An arginine sits in a surface loop of our target, an SRPBCC domain-containing protein from Piscinibacter, near a helix rich in alanine and glycine. A 91-residue minibinder lies across both. Every structure and binding verdict here comes from computation rather than experiment.

Target sequence: MKDDVPPPVQRQVRVALPPARAFELFTRQMGRWWPFRGHSCFDAEACDVLFDGRVGGEVTELARDGRRMTWGVLVEWQPPDGFAMRWHPGLDAAEATLLRVRFTAAADGGTEVAIHHSGWEARGAAAAEKRDQYDQGWPAALAVFAGYAAQADTRAGLQEPLQ

Starting binder: GFGIKVDKKEFKKVQKKLRKLAKKLIKTKDPKKRKKILRKMAKIHVKFAKKEGFDNEQDIMTLLAVMVVSDEDLKKVHPDLSLMVSELLNQ

Structure prediction before any mutation:
Amino acid sequence: MKDDVPPPVQRQVRVALPPARAFELFTRQMGRWWPFRGHSCFDAEACDVLFDGRVGGEVTELARDGRRMTWGVLVEWQPPDGFAMRWHPGLDAAEATLLRVRFTAAADGGTEVAIHHSGWEARGAAAAEKRDQYDQGWPAALAVFAGYAAQADTRAGLQEPLQ
Amino acid sequence: GFGIKVDKKEFKKVQKKLRKLAKKLIKTKDPKKRKKILRKMAKIHVKFAKKEGFDNEQDIMTLLAVMVVSDEDLKKVHPDLSLMVSELLNQ
């Protein structure tokens, strides 16, 4: 195949929190902000996302009734700088794309949170369609995160780190 | 795409109302006046979201994100609007 592989999705938002806080909110607290309606395996029944924060750890969606669905496996885990994972919610692991998220200190003391979502050839004939669906969806998901981060920035205290 | 289903006519109508208020907010420096505009915007959004069946804070924030990412004026005010929506939902 020459150049029929769809390009990566690249999207970003700026938040006022330092990188370590942005990383914590993005990962440990994903279940509190992720837009499950329309963007999850369990949709209205989804209630949490659990990061097993190590290379080889799973990222898992949890439903209220206890069902679990893997989103994929971490291939990079570098707090507070970023992570990467094989990404295949609701799909076979062989269909996994590559999601990379980076947390870069900004000059104003905040953080640029950037996603790079590639590997669309793994989706076969649906690669272009799936890539474009995520290109439309990531801006909204990142906007939800940015709103959540703004709320955390104005609260009196930080949420306790995961031990 | 984003898999949120809403009445498209009402969505655009609410977005237009919020855009007008966002333009006013962008030009407003007085913190007290800014808070009044934000509170009005938040009330409009929460009312629309609940009418469309979005009853919890996470879903209401999801709908807000969908509304703001397609509008340049709303993007500029989204962090402040998101905070005000949260305040309304928790009073």

That arginine is the target's R37, and the helix includes its A140, A143, V144 and G147. Each variant is compared with the parent sequence, the best design so far, and its edits carry forward only if it does better.

Q: Is the D59Q variant a stronger binder?

A: No, it is predicted to be far weaker. D59, on the binder's third helix, forms a salt bridge with target R37. Glutamine can hydrogen-bond but has no negative charge, and the variant finds no reliable pose, suggesting that the charge pair anchors the binder.

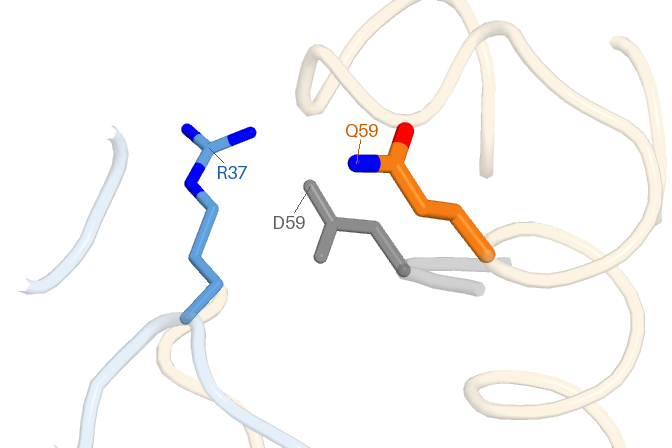
D59Q beside target R37, with the old side chain gray, the new one orange and target residues blue. Only one of the repeated predictions is pictured each time, with dashes for its possible hydrogen bonds; the text goes by what most predictions agree on, which may be fewer bonds.

Q: Would Q58L+M61N+L83H strengthen the binder's grip?

A: No, the modelled grip weakens greatly. Binder Q58 hydrogen-bonds to the target backbone at G31 and W34, which leucine's side chain cannot do. Binder M61 and L83 only graze the target, so Q58L is the natural suspect, though nothing isolates it.

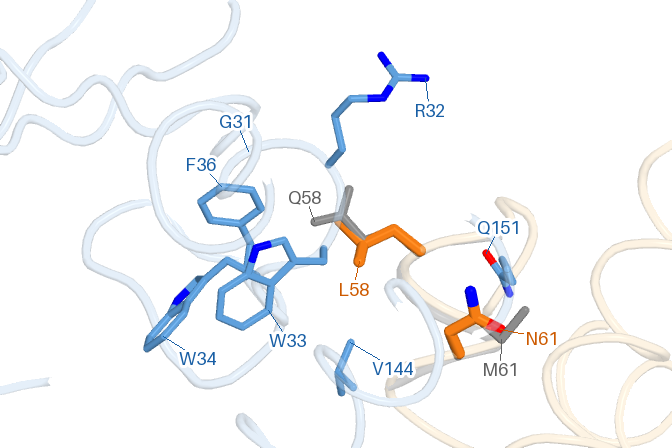
Q58L and M61N with target G31, W34, V144 and Q151.

Q: Is Q58Y+L83Q+S86N likely to harm binding?

A: Yes, the predicted harm is severe, and the placement becomes uncertain. A rigid tyrosine may be unable to reproduce the hydrogen bonds of binder Q58. The other edits, on the fifth helix facing target Q151, could also contribute.

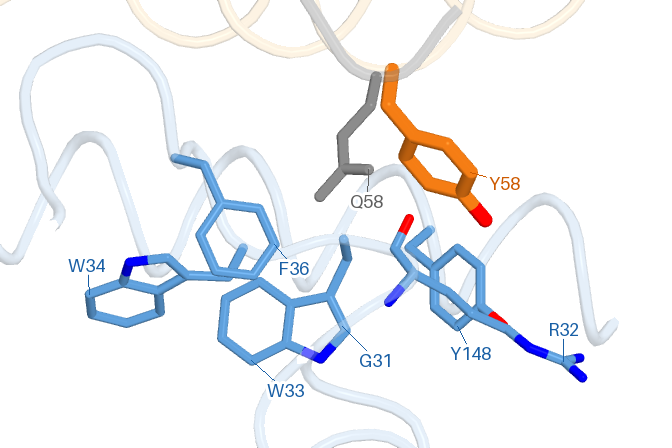
Q58Y with target G31, W33 and W34.

Q: Would G3N+I4A+D59E be expected to raise or lower binding?

A: Lower it, most likely by a lot, with no dependable pose. Glutamate keeps the charge but reaches farther, alanine trims a side chain resting against target R37, and asparagine stiffens the binder's opening loop. Keeping a negative charge is not enough in this combination.

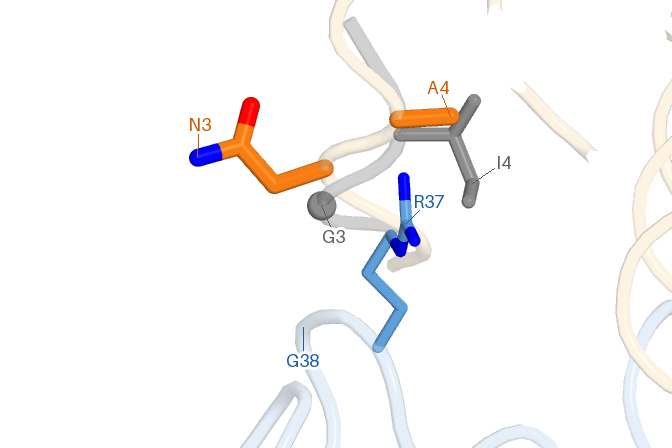
G3N and I4A near target R37 and G38.

Q: Were the binder to carry F2L+F54I+E57Q, how would it fare?

A: Likely worse than the parent sequence. Binder loop residues F2 and F54 rest against target H39 and R37, while binder E57 just brushes target Q151. Flat rings suit histidine and arginine, so losing both may matter, but the pose is too uncertain to tell.

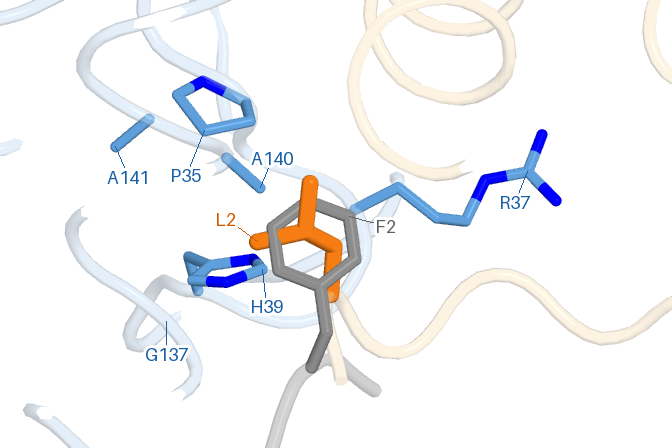
F2L, laid onto the earlier design's pose, near target P35, R37 and H39.

Q: Is the S82F variant a stronger binder?

A: Yes, it is predicted to be much stronger. Serine on the binder's fifth helix touches target G147, whereas phenylalanine covers both G147 and A143. Such small residues leave room for a large hydrophobic group, which probably explains the gain. Binder L83 also reaches target A150. S82F joins the parent sequence.

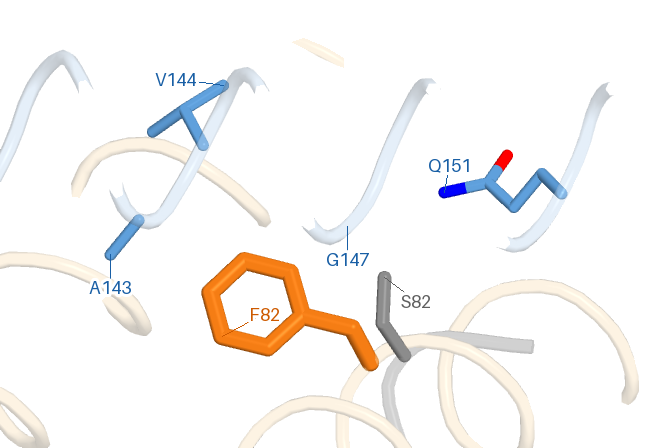
S82F with target A143, V144 and G147.

Q: Would Q58N+A65T+F82I tighten the binder's hold?

A: No, the computed hold is far weaker, with no settled pose. Asparagine may be too short to reach the target backbone. Threonine adds bulk where binder A65 meets target A140 and V144, and isoleucine removes the new ring. Any of these could be responsible.

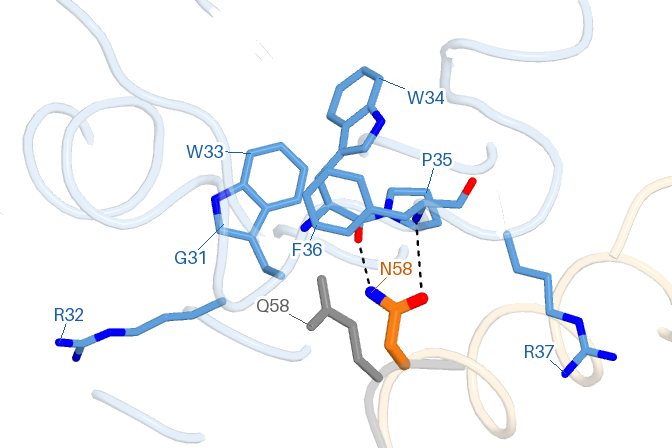
Q58N with target G31, W33, W34 and F36.

Q: Is G1L+D59N+F82M likely to be harmful?

A: Yes, very harmful in the model, which cannot place the binder reliably. Binder G1 has no lasting target contact to lose. Asparagine removes the charge facing target R37, echoing D59Q, though the loss of the binder's F82 ring may add to the damage.

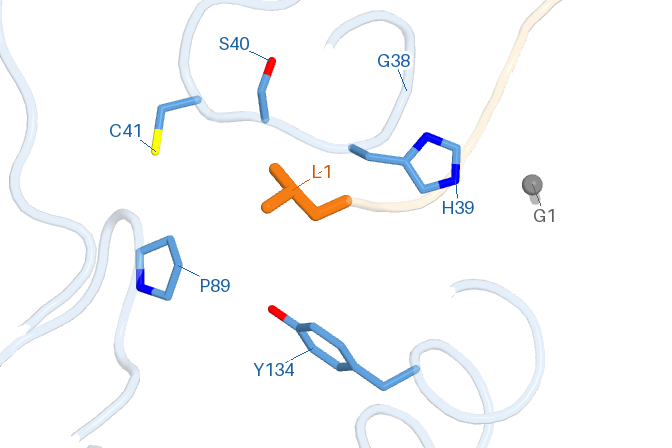
G1L, laid onto the earlier design's pose, near target G38, H39 and Y134.

Q: Would F82M+L83I+S86L be expected to raise or lower binding?

A: Lower it, most likely. Methionine still covers target A143 and G147, and isoleucine keeps target A150 and Q151. Leucine, however, forfeits the hydrogen bond from binder S86 to target Q151. The pose shifts, adding contacts with target Y148 but breaking the bond from binder G53's backbone to target R37. The gains apparently do not repay the losses.

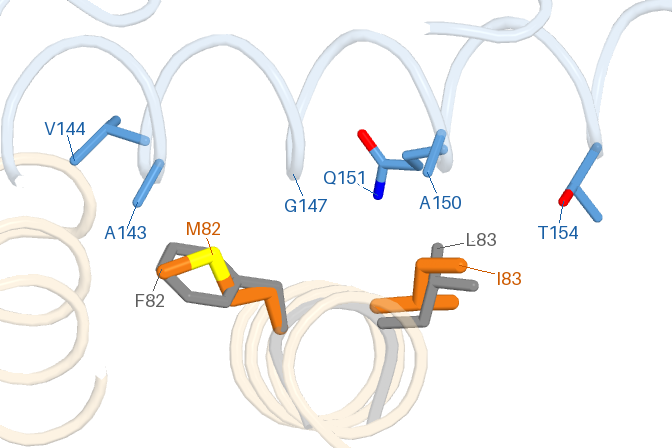
F82M and L83I with target A143, G147, A150 and Q151.

Q: How would a binder carrying F2L+D59Q+T62M fare?

A: Likely far worse than the parent sequence, with no trustworthy pose. D59Q, already costly alone, may be explanation enough. The variant also removes the binder's F2 ring, now against target Q133, and puts a longer side chain beside target P35.

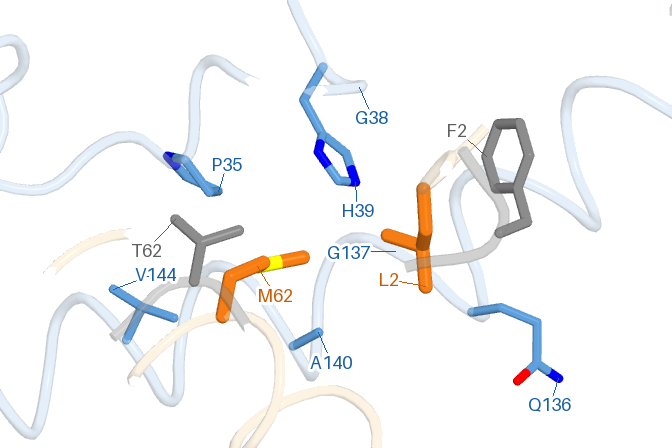
F2L and T62M with target P35, H39 and A140.

Q: Is the Q58R variant a stronger binder?

A: No, it is computed to be much weaker. Arginine keeps the hydrogen bond to target G31's backbone but trades the one to W34 for one to A46. It also comes close to target R64. In this pose, like-charge repulsion and the lost W34 bond are plausible causes.

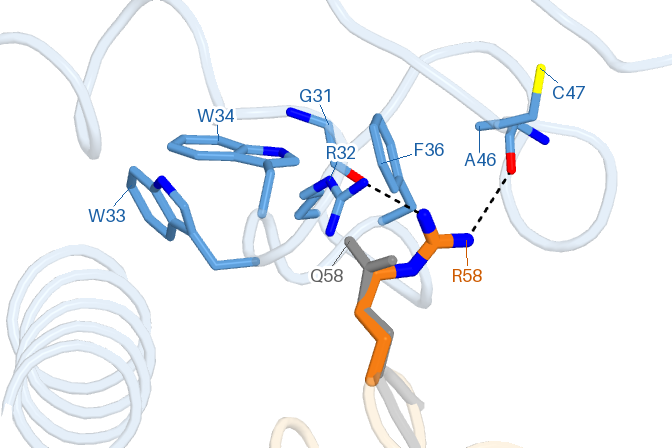
Q58R with target G31, W34, F36 and A46.

Q: Would F54Y+E57K+F82L strengthen the grip?

A: No, the predicted grip is far weaker and the pose unresolved. Tyrosine adds a hydroxyl beside target R37, lysine reverses a charge at the interface's edge, and leucine replaces the ring over target G147. Their effects cannot be separated.

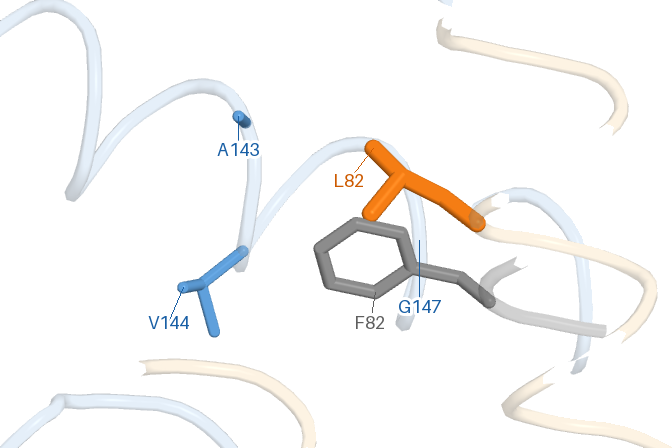
F82L with target A143, V144 and G147.

Q: Is D80E likely to harm binding?

A: No, it is likely neutral. Neither acid makes steady contact with the target from this spot on the binder's fifth helix, so the extra length probably matters little. The parent sequence keeps D80.

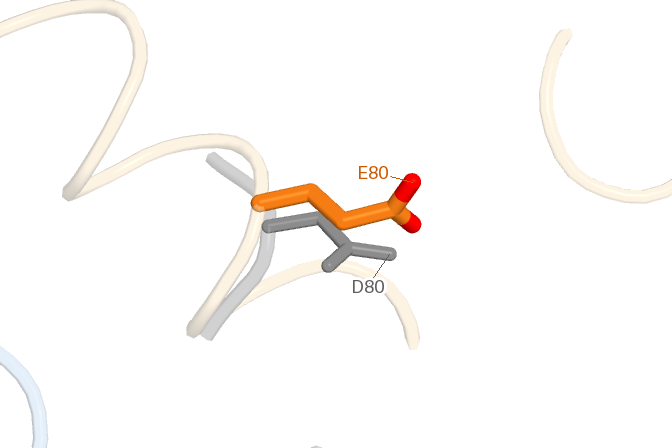
D80E, with no target residue close enough to be drawn.

Q: Would Q58H+T62V+H78Y be expected to raise or lower binding?

A: Raise it, most likely. Histidine hydrogen-bonds to the target backbone at W33 and W34, and valine touches target V144 as well as P35. Tyrosine, in a binder loop, bonds to target A143's backbone and spreads over A146 and G147. The pose shifts, shedding some contact with target R37. Added helix coverage with W34 still bonded may explain the gain, but no edit can claim it alone. All three carry forward.

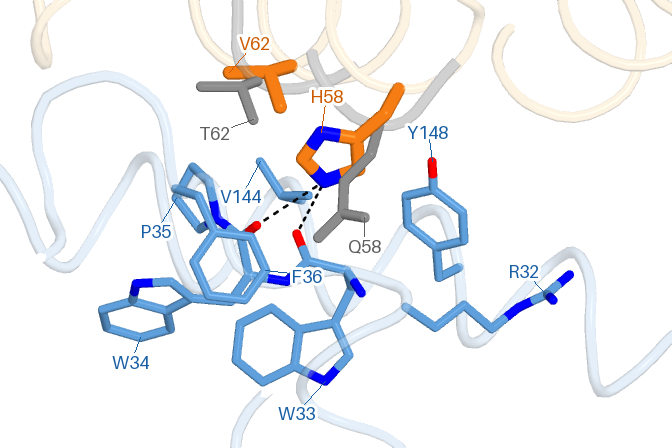
Q58H and T62V with target W33, W34, P35, V144 and Y148.

Q: Were the binder to carry H58R+V62T+V66Y, how would it fare?

A: Likely better than the parent sequence. Binder V66, on the third helix, only grazes target A140, but tyrosine reaches target H39, G137 and A140 and hydrogen-bonds to H39. Restored threonine keeps target P35. The pose shifts again, settling binder F2 against target W34 with backbone bonds to G38 and Q133.

Arginine, costly before, now bonds to the backbone of both target G31 and W34, so its fit seems to depend on its surroundings. The three edits share the credit and enter the parent sequence.

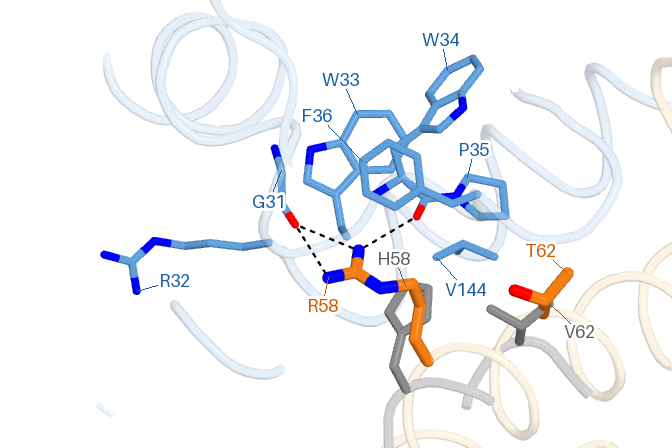
H58R and V62T with target G31, W34, P35 and F36.

Q: Is the G1H+F2T+E57L variant a stronger binder?

A: No, it is predicted to be far weaker. Binder F2 nestles among target W34, H39, Q133, Y134, G137 and W138, whereas threonine merely skims G38. Binder G3 and R58 also lose hydrogen bonds, to target H39 and W34. The other two edited positions make little contact, so the emptied aromatic pocket is the likeliest cause.

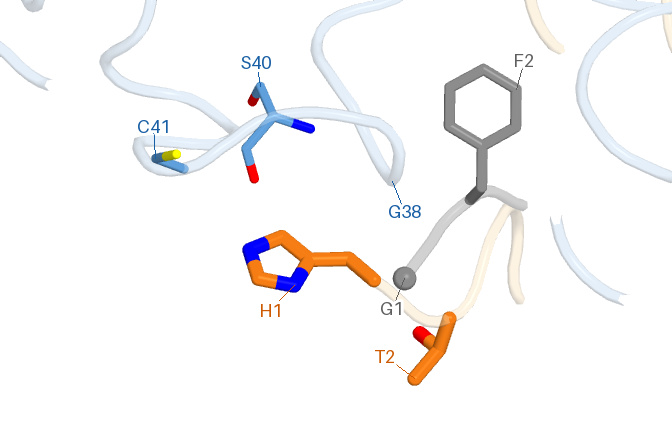
F2T and G1H, with the old binder laid onto the new pose, near target G38, S40 and C41.

The best design overall is the H58R+V62T+V66Y variant, which differs from the start by Q58R+V66Y+H78Y+S82F. It is predicted to bind far better, with a confidently modelled interface.

Final binder: GFGIKVDKKEFKKVQKKLRKLAKKLIKTKDPKKRKKILRKMAKIHVKFAKKEGFDNERDIMTLLAYMVVSDEDLKKVYPDLFLMVSELLNQ

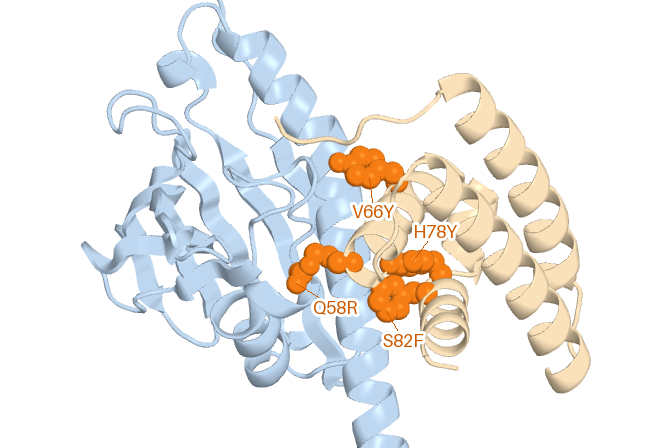
The final complex, with the target pale blue, the binder pale orange and side chains that differ from the start as orange spheres.

So what does this target want? At its loop, the predictions favor binder D59 paired with target R37, flanked by binder F54, and a side chain at binder position 58 that hydrogen-bonds to target W34's backbone. They favor aromatics at binder F2, in the pocket by target W34 and W138, and at binder Y66, against target H39.

Along the target's helix, they favor broad rings over small residues: binder F82, the best-isolated gain, and binder Y78 both cover target G147. Binder A65, V69 and L83 add hydrophobic contact, while binder S86 hydrogen-bonds to target Q151.

The predictions argue against neutralizing binder D59 or letting a positive side chain stray toward target R64. Every variant that gives up the ring at binder F2 or F82 also fares worse in the model, though always alongside other edits.